Reshaping a minibinder for a bacterial four helix bundle protein

The target was a four helix bundle protein from bacteria. Its binding site spanned helices and neighboring loops, mixing aromatic and aliphatic surfaces with many positively charged side chains.

Target sequence: MSAQRNAPDHTRPYDLKARTKQFALRTIRLVEALPKTNTGGVIGRQLLRAGTSVGANCRAAHRGRSRAEFLAKMGIVEEELDECLYWMELLVETGAVAKERLHPLLKEADELTAIVVTCIKRTKANKG

The binder was a three-helix minibinder of 75 residues, which began as: GVKFTEEQERYVRRQLAAVYSVVFFAPHLGENNAQDILEAFQGDLKKVLNEDQLAVVRAQMQELIEQAKKDVAAQ

Folding the sequences together gives this model.
Amino acid sequence: MSAQRNAPDHTRPYDLKARTKQFALRTIRLVEALPKTNTGGVIGRQLLRAGTSVGANCRAAHRGRSRAEFLAKMGIVEEELDECLYWMELLVETGAVAKERLHPLLKEADELTAIVVTCIKRTKANKG
Amino acid sequence: GVKFTEEQERYVRRQLAAVYSVVFFAPHLGENNAQDILEAFQGDLKKVLNEDQLAVVRAQMQELIEQAKKDVAAQ
Repeated sequence: MSAQRNAPDHTRPYDLKARTKQFALRTIRLVEALPKTNTGGVIGRQLLRAGTSVGANCRAAHRGRSRAEFLAKMGIVEEELDECLYWMELLVETGAVAKERLHPLLKEADELTAIVVTCIKRTKANKG
Repeated sequence: GVKFTEEQERYVRRQLAAVYSVVFFAPHLGENNAQDILEAFQGDLKKVLNEDQLAVVRAQMQELIEQAKKDVAAQ
């Protein structure tokens, strides 16, 4: 076991809890780097709430004790991811952040959305 | 070896991530039949993968299922 911690954040590409936590952390870093303008402040607060909520609700979904609870929490994760996409699109379209800087996070939000949708689909199908 | 298009690779990664989460959750409901989970995912994968590609991904799914079971047990 190494004391160096350069790699572990992305060694579990299939661990949705870890990926949504990293997404939340990347959202925090993005918001901290936004322009100190009225638009950057307002959109930033919205993005920060939604992005951290993605991680919190994904964690809650995996601690759930019922199918209905899992589905409800994953549904919230999906909604919050879509909201993040919207706020990030506005940041790009207003020129507050260059598209190139946001593209990796936008792409991850799309990927996480697709995974969450698949989880919901499979959980619903498993009950018959 | 077996090759995948970029689109197939992306689709497979998404399915593998979903497999891990569904298996991690299943024991909370007393639903532990990993074979049923595997079969459901394979049904969709067959629509986009040939048999050689499916065999590779099936092995990966089995490894992820076992990892998810270990992670549940370590809680």

All structures and binding outcomes described here came from computation, and none was measured.

At the outset, the binder's first helix ran from target Y14, I115 and T118 toward H62, F70 and the loop between those two. Its second helix met target K121 and R122, and its third reached target R12 and Y14. Each variant applied several swaps to the working design, meaning the best design so far, and only an improvement was carried forward.

The first variant was R10->Y + R13->F + V22->S + H28->E, all in helix 1. The original residues only grazed the target: both arginines near E111, the valine near C119 and R122, and the histidine near H62, G64 and R65. The binder ended up with far worse predicted binding. No reliable pose emerged, and such faint original contacts did little to explain the loss.

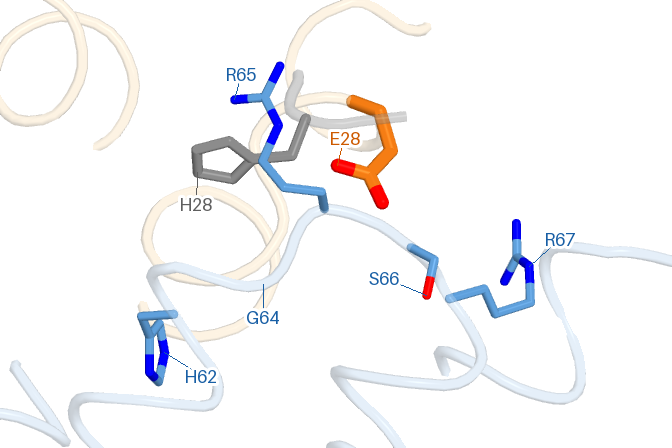
H28->E is overlaid on the earlier pose near target H62, G64 and R65, with the old side chain gray, the new one orange and target residues blue. These views use one predicted model apiece and draw its polar contacts as dashes; the discussion ignores those that don't recur across predictions.

Next came R13->W + A17->H + S21->Y + D71->E. Binder R13 brushed target Y14, A17 rested on target Y14 and I115, S21 hydrogen-bonded to target H62, and D71 in helix 3 formed a salt bridge with target R12. The computed effect on binding was strongly unfavorable. The pose shifted, binder Y21 lay against target L16 and F70, and both the hydrogen bond and the salt bridge disappeared. Large rings at 17 and 21 may have kept the helix from seating as before.

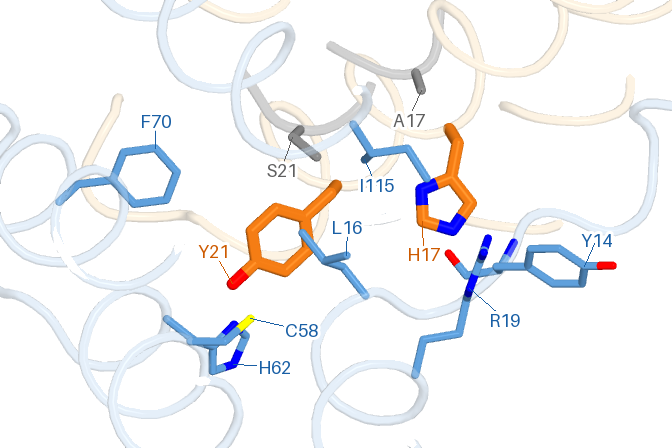
S21->Y and A17->H are shown with target Y14, H62, F70 and I115.

R14->K + D44->L altered charged residues in helices 1 and 2. Binder R14 paired with target E111 and lay on A114 and I115, while binder D44 paired with target K121 and R122. This variant was predicted to bind far worse and could not be placed with confidence. Lysine retains a positive charge, so removing the acid opposite two basic residues seemed the likelier cause.

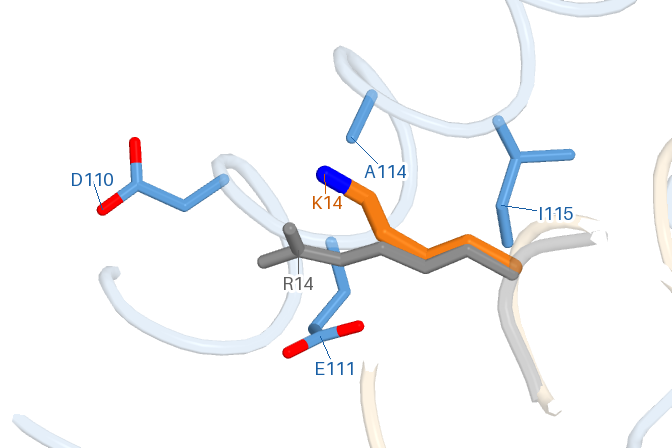
R14->K is overlaid on the earlier pose near target E111, A114 and I115.

In V22->K + L29->F, the valine had skimmed target C119 and R122, and the leucine had rested on target S66 and R67. Modelled binding ended up far weaker, with no dependable pose. A lysine near target R122 might have been repelled, although the phenylalanine could also have contributed.

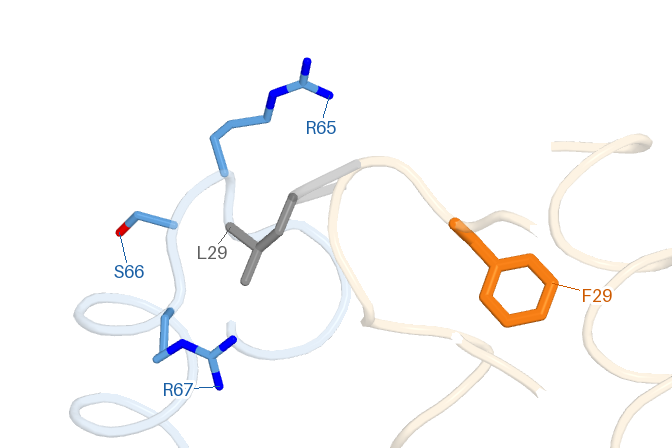
L29->F is overlaid on the earlier pose near target R65, S66 and R67.

R13->P + L16->P replaced helix 1 residues beside target Y14, which the arginine brushed and the leucine leaned on. The predicted effect was strongly unfavorable, and the binder's placement became uncertain. Proline lacks the backbone hydrogen-bond donor that a helix needs, so these swaps probably disrupted the main binding helix.

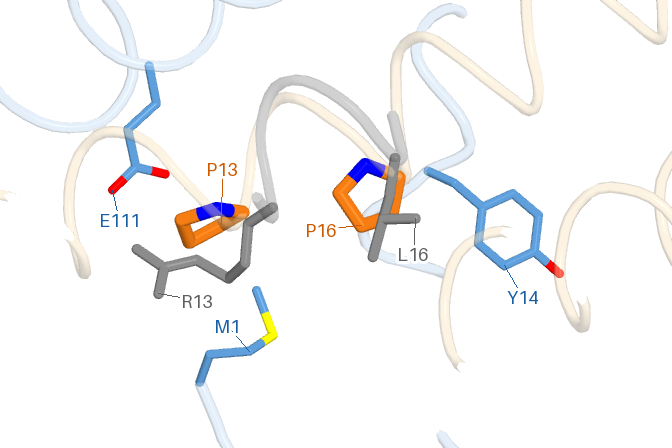
L16->P and R13->P are shown with target Y14 and E111.

A17->I + D44->W changed the alanine against target Y14 and I115 and the aspartate paired with target K121 and R122. The variant was expected to bind far worse, and no convincing pose was found. Isoleucine may have crowded a close approach, while tryptophan could not supply the salt bridges.

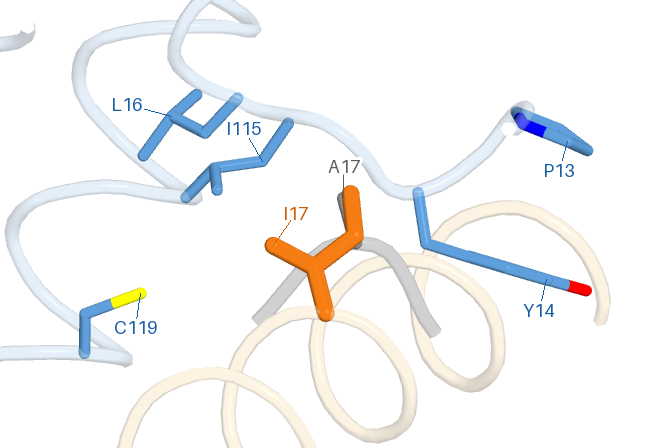
A17->I is shown with target Y14, L16 and I115.

L16->R + V19->L replaced the leucine on target Y14 and a helix 1 valine with no lasting target contact. The binder ended up with far better predicted binding, and this became the working design. Binder R16 only grazed target Y14, and L19 stayed off the interface. Elsewhere, binder N33 gained a hydrogen bond to target N126, and binder Q67 settled against target Y14. The benefit may have been indirect, since leucine favors a helix more than valine does, but neither swap was tested alone.

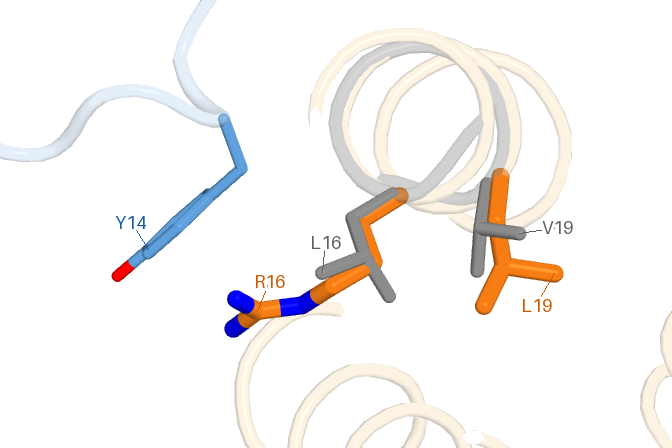
L16->R and V19->L are shown with target Y14.

R16->K + F25->Y changed that new arginine and a helix 1 phenylalanine that now lay on target G64 and F70. The computed effect was unfavorable. Binder K16 leaned on target Y14, binder Q67 lost its contact there, and Y25 met target H62 and F70. The lysine may have displaced the glutamine, or the added hydroxyl may have fitted poorly.

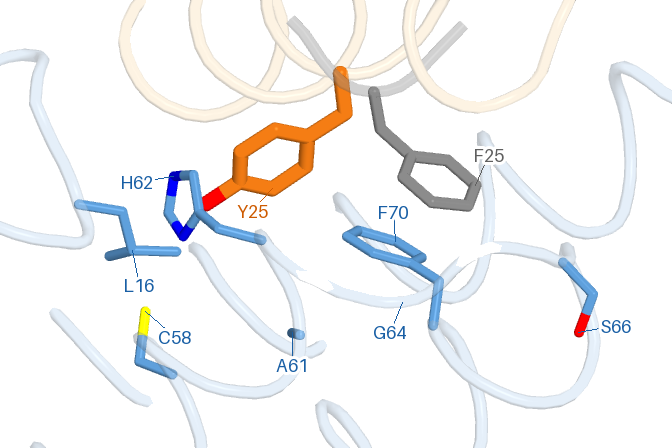
F25->Y is shown with target H62, G64 and F70.

F25->N + L29->Y changed the same phenylalanine, along with the leucine on target S66 and R67. This variant was predicted to bind better and became the working design. Binder N25 hydrogen-bonded to target H62 while still touching F70, and Y29 reached target F70 as well as S66 and R67. Binder R10 also gained a salt bridge to target E111. A smaller polar residue at 25 may have complemented the larger ring one turn away.

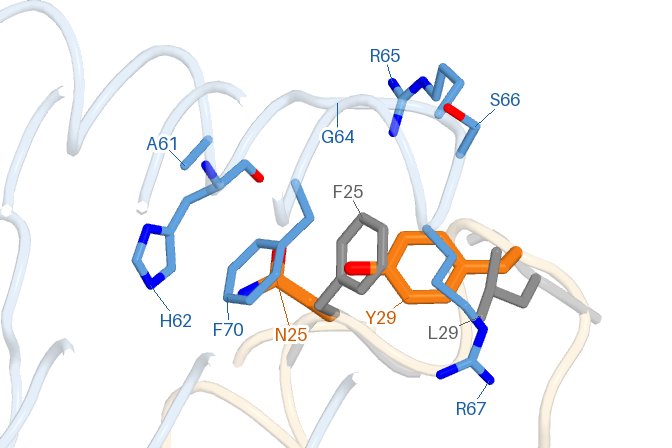
F25->N and L29->Y are shown with target H62, S66, R67 and F70.

With R16->M + Y29->T, the residues replaced were the arginine skimming target Y14 and the tyrosine covering target S66, R67 and F70. Modelled binding ended up weaker. Binder M16 rested on target Y14, and T29 touched target R67, F70 and T123. The binder's loop lost the salt bridge from E31 to target R67 and the hydrogen bond from N33 to target N126, which plausibly outweighed the new packing.

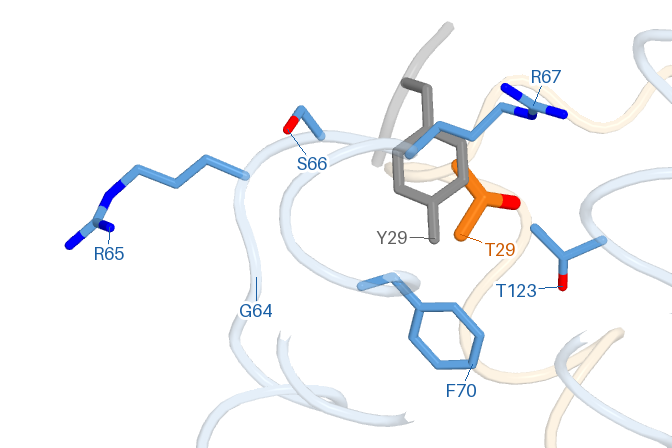
Y29->T is shown with target R67, F70 and T123.

R10->Y + D71->Q replaced the salt-bridge partners of target E111 and R12, respectively. The predicted effect was unfavorable. Binder Y10 still touched target E111, whose charge was now paired with binder R13. Target R12, however, lost both its salt bridge and a hydrogen bond from binder Y20, probably the more costly change.

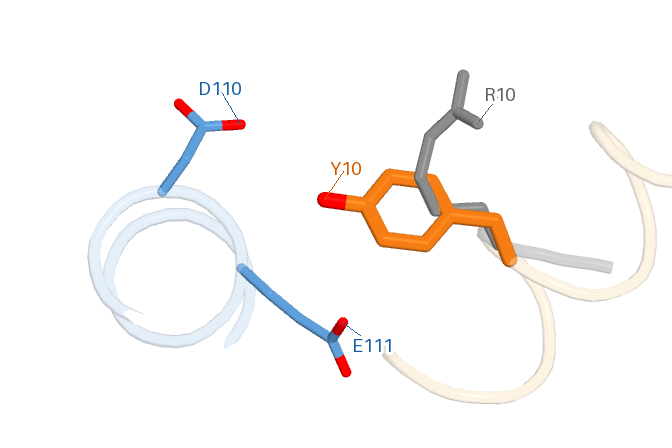
R10->Y is shown with target D110 and E111.

N25->S + A40->E changed the asparagine on target H62 and F70 and a helix 2 alanine whose backbone hydrogen-bonded to target R122. The variant was expected to bind about as well as the working design and was not kept. Both residues lost their hydrogen bonds, but S25 still touched target F70, and E40 lay along target R122 and N126. Gains and losses may have cancelled.

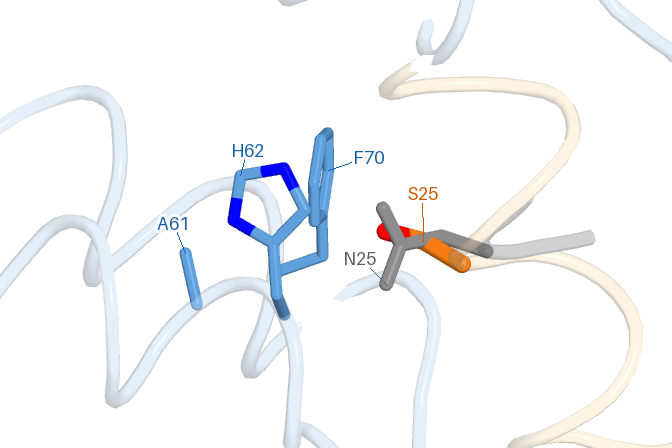
N25->S is shown with target A61, H62 and F70.

In Q15->Y + P27->V + Y29->L + Q35->E, binder Q15 had grazed target T118, and Y29 had covered target S66, R67 and F70. Neither P27 in helix 1 nor Q35 in helix 2 had a steady target partner. Predicted binding ended up better, and all four swaps entered the working design. Binder Y15 sat against target T118, and L29 lay along target R65, S66 and R67, although binder R10 and R14 lost their salt bridges to target E111. Fuller packing, relief from a helical proline or added negative charge could each have helped.

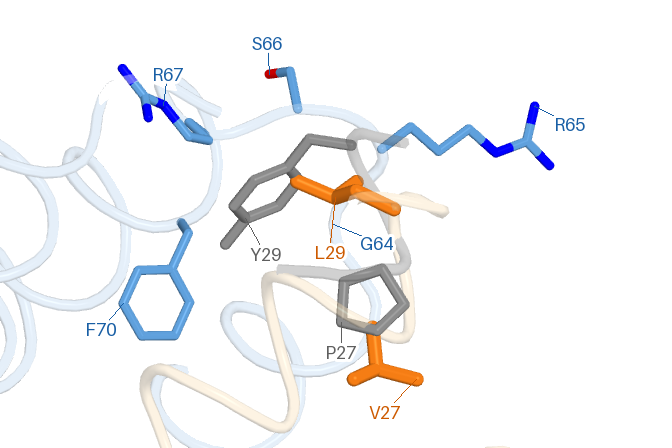
Y29->L and P27->V are shown with target R65, S66, R67 and F70.

A18->V + S21->R + L29->R + E31->I replaced residues touching, in order, target T118, H62, the R65 to R67 stretch and G128. The computed effect was strongly unfavorable, leaving no trustworthy pose. New arginines beside an already basic loop may have been repelled, and extra bulk at 18 and 21 could have pushed the helix away.

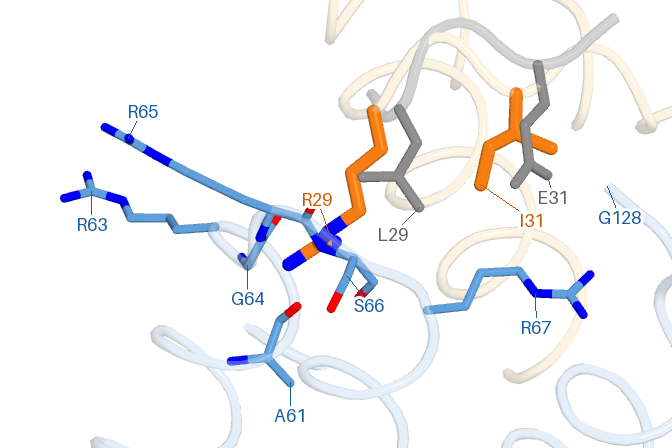
L29->R and E31->I are overlaid on the earlier pose near target R65, R67 and G128.

R14->Q + S21->T + F24->S + H28->T ran along helix 1. Binder R14 lay on target A114 and I115, S21 and F24 met target H62, and H28 touched target R63 and hydrogen-bonded to the G64 backbone. The variant was predicted to bind about as well and was set aside. Those contacts around target H62 largely faded, but Q14 hydrogen-bonded to target T118, and T21 met target F70 and C119, apparently compensating.

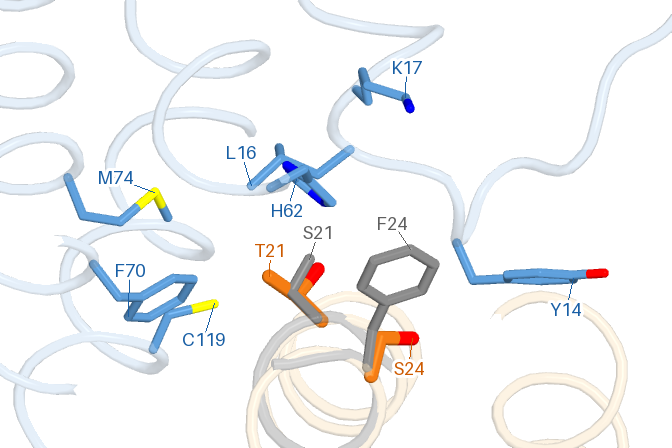
S21->T and F24->S are shown with target H62, F70 and C119.

F24->H + N25->F changed neighbors resting on target H62 and F70, respectively. Modelled binding ended up about where it had been, so the working design stayed. Binder F25 spread across target H62, G64, S66 and F70, while H24 only brushed target H62 and L29 lost target R67. Packing seemed to have been redistributed with little net gain.

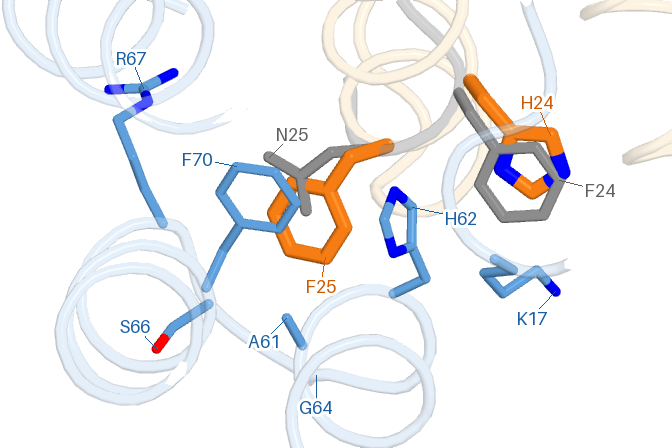
N25->F and F24->H are shown with target H62, G64, S66 and F70.

N25->F + L29->M again replaced the asparagine on target F70, this time together with the leucine along target R65 to R67. The predicted effect was neutral, and neither swap was kept. Binder F25 covered the target loop and reached its neighbor R67, which M29 no longer touched. The ring may simply have taken over surface from position 29.

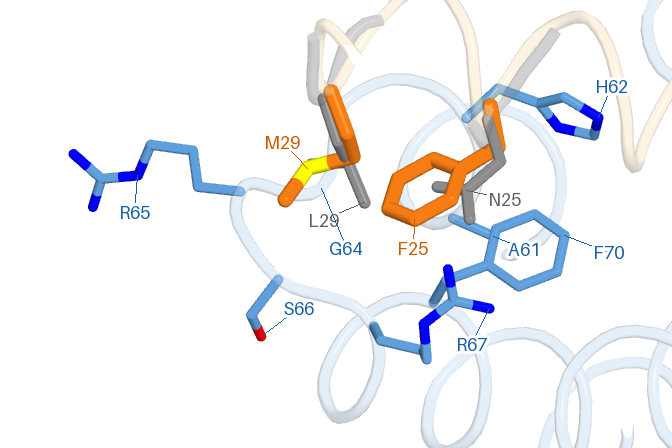
N25->F and L29->M are shown with target H62, R65, R67 and F70.

L29->F + Q67->R changed that same leucine and the helix 3 glutamine on target Y14. This variant was expected to bind worse. Binder F29 kept the leucine's partners, but the new arginine sat close to target R12, and binder Y20 lost its contacts with target R12 and D15. Repulsion between the positive charges was a likely cause, though a cost from phenylalanine could not be excluded.

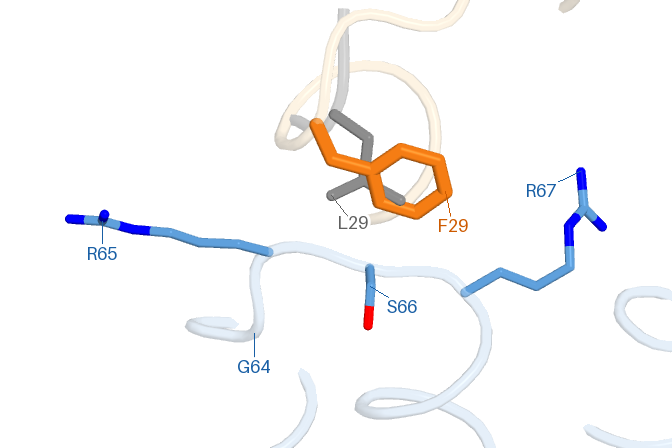
L29->F is shown with target R65, S66 and R67.

R14->F + N25->W + L29->W + D71->L replaced residues contacting, in order, target A114 and I115, F70, the R65 to R67 stretch and R12. The binder ended up with far worse predicted binding. Both tryptophans reached target F70, and W25 hydrogen-bonded to target H62, but F14 kept only target A114. Target R12 again lost its bonds to binder positions 71 and 20, a loss that the added rings apparently could not offset.

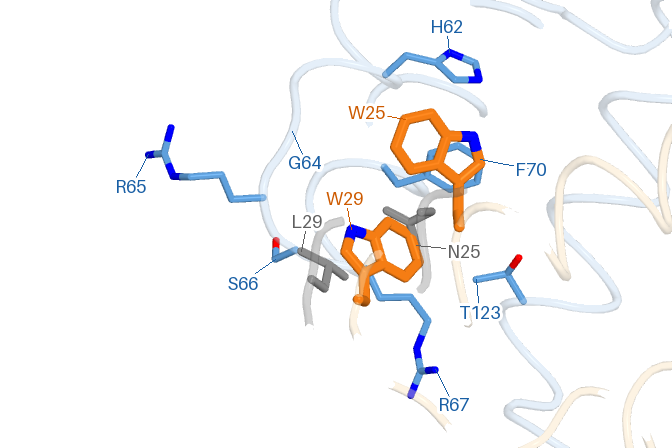
L29->W and N25->W are shown with target H62, S66, R67 and F70.

The best design overall carried Q15->Y + L16->R + V19->L + F25->N + P27->V + Q35->E, with position 29 back at its original leucine. It was predicted to bind far better than the starting design, with a confidently modelled interface.

Final sequence: GVKFTEEQERYVRRYRAALYSVVFNAVHLGENNAEDILEAFQGDLKKVLNEDQLAVVRAQMQELIEQAKKDVAAQ

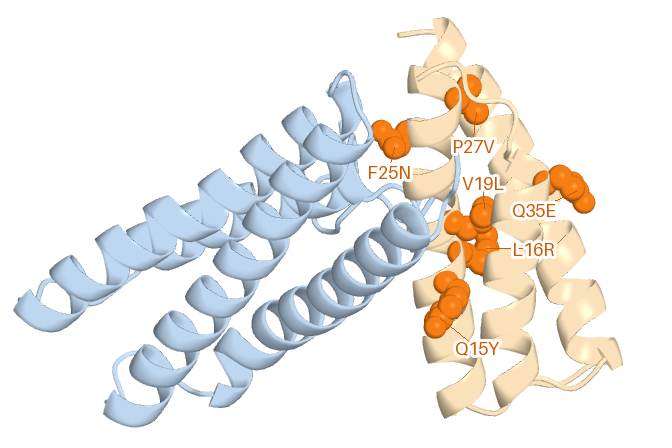
The final complex shows the target in pale blue, the binder in pale orange and side chains changed from the start as orange spheres.

Because swaps always came in groups, the preferences of single positions remained inferences. The predictions favored acids opposite the target's basic residues: binder D44 against target K121 and R122, and binder D71, supported by Y20, against target R12. Every variant that replaced either aspartate fared worse, whereas salt bridges to target E111 appeared dispensable.

Along helix 1, which carried most of the interface, the predictions favored small side chains at binder positions 17, 18 and 21, facing target Y14, I115, T118 and H62. Tyrosine at 15, arginine at 16, leucine at 19 and valine at 27 all accompanied gains. Near target F70 and the adjacent loop, position 25 accepted asparagine, serine or phenylalanine, and position 29 accepted leucine, methionine or tyrosine. The predictions argued against adding prolines to helix 1, putting bulk where it approached the target closely, and placing new positive charges beside the target's arginines.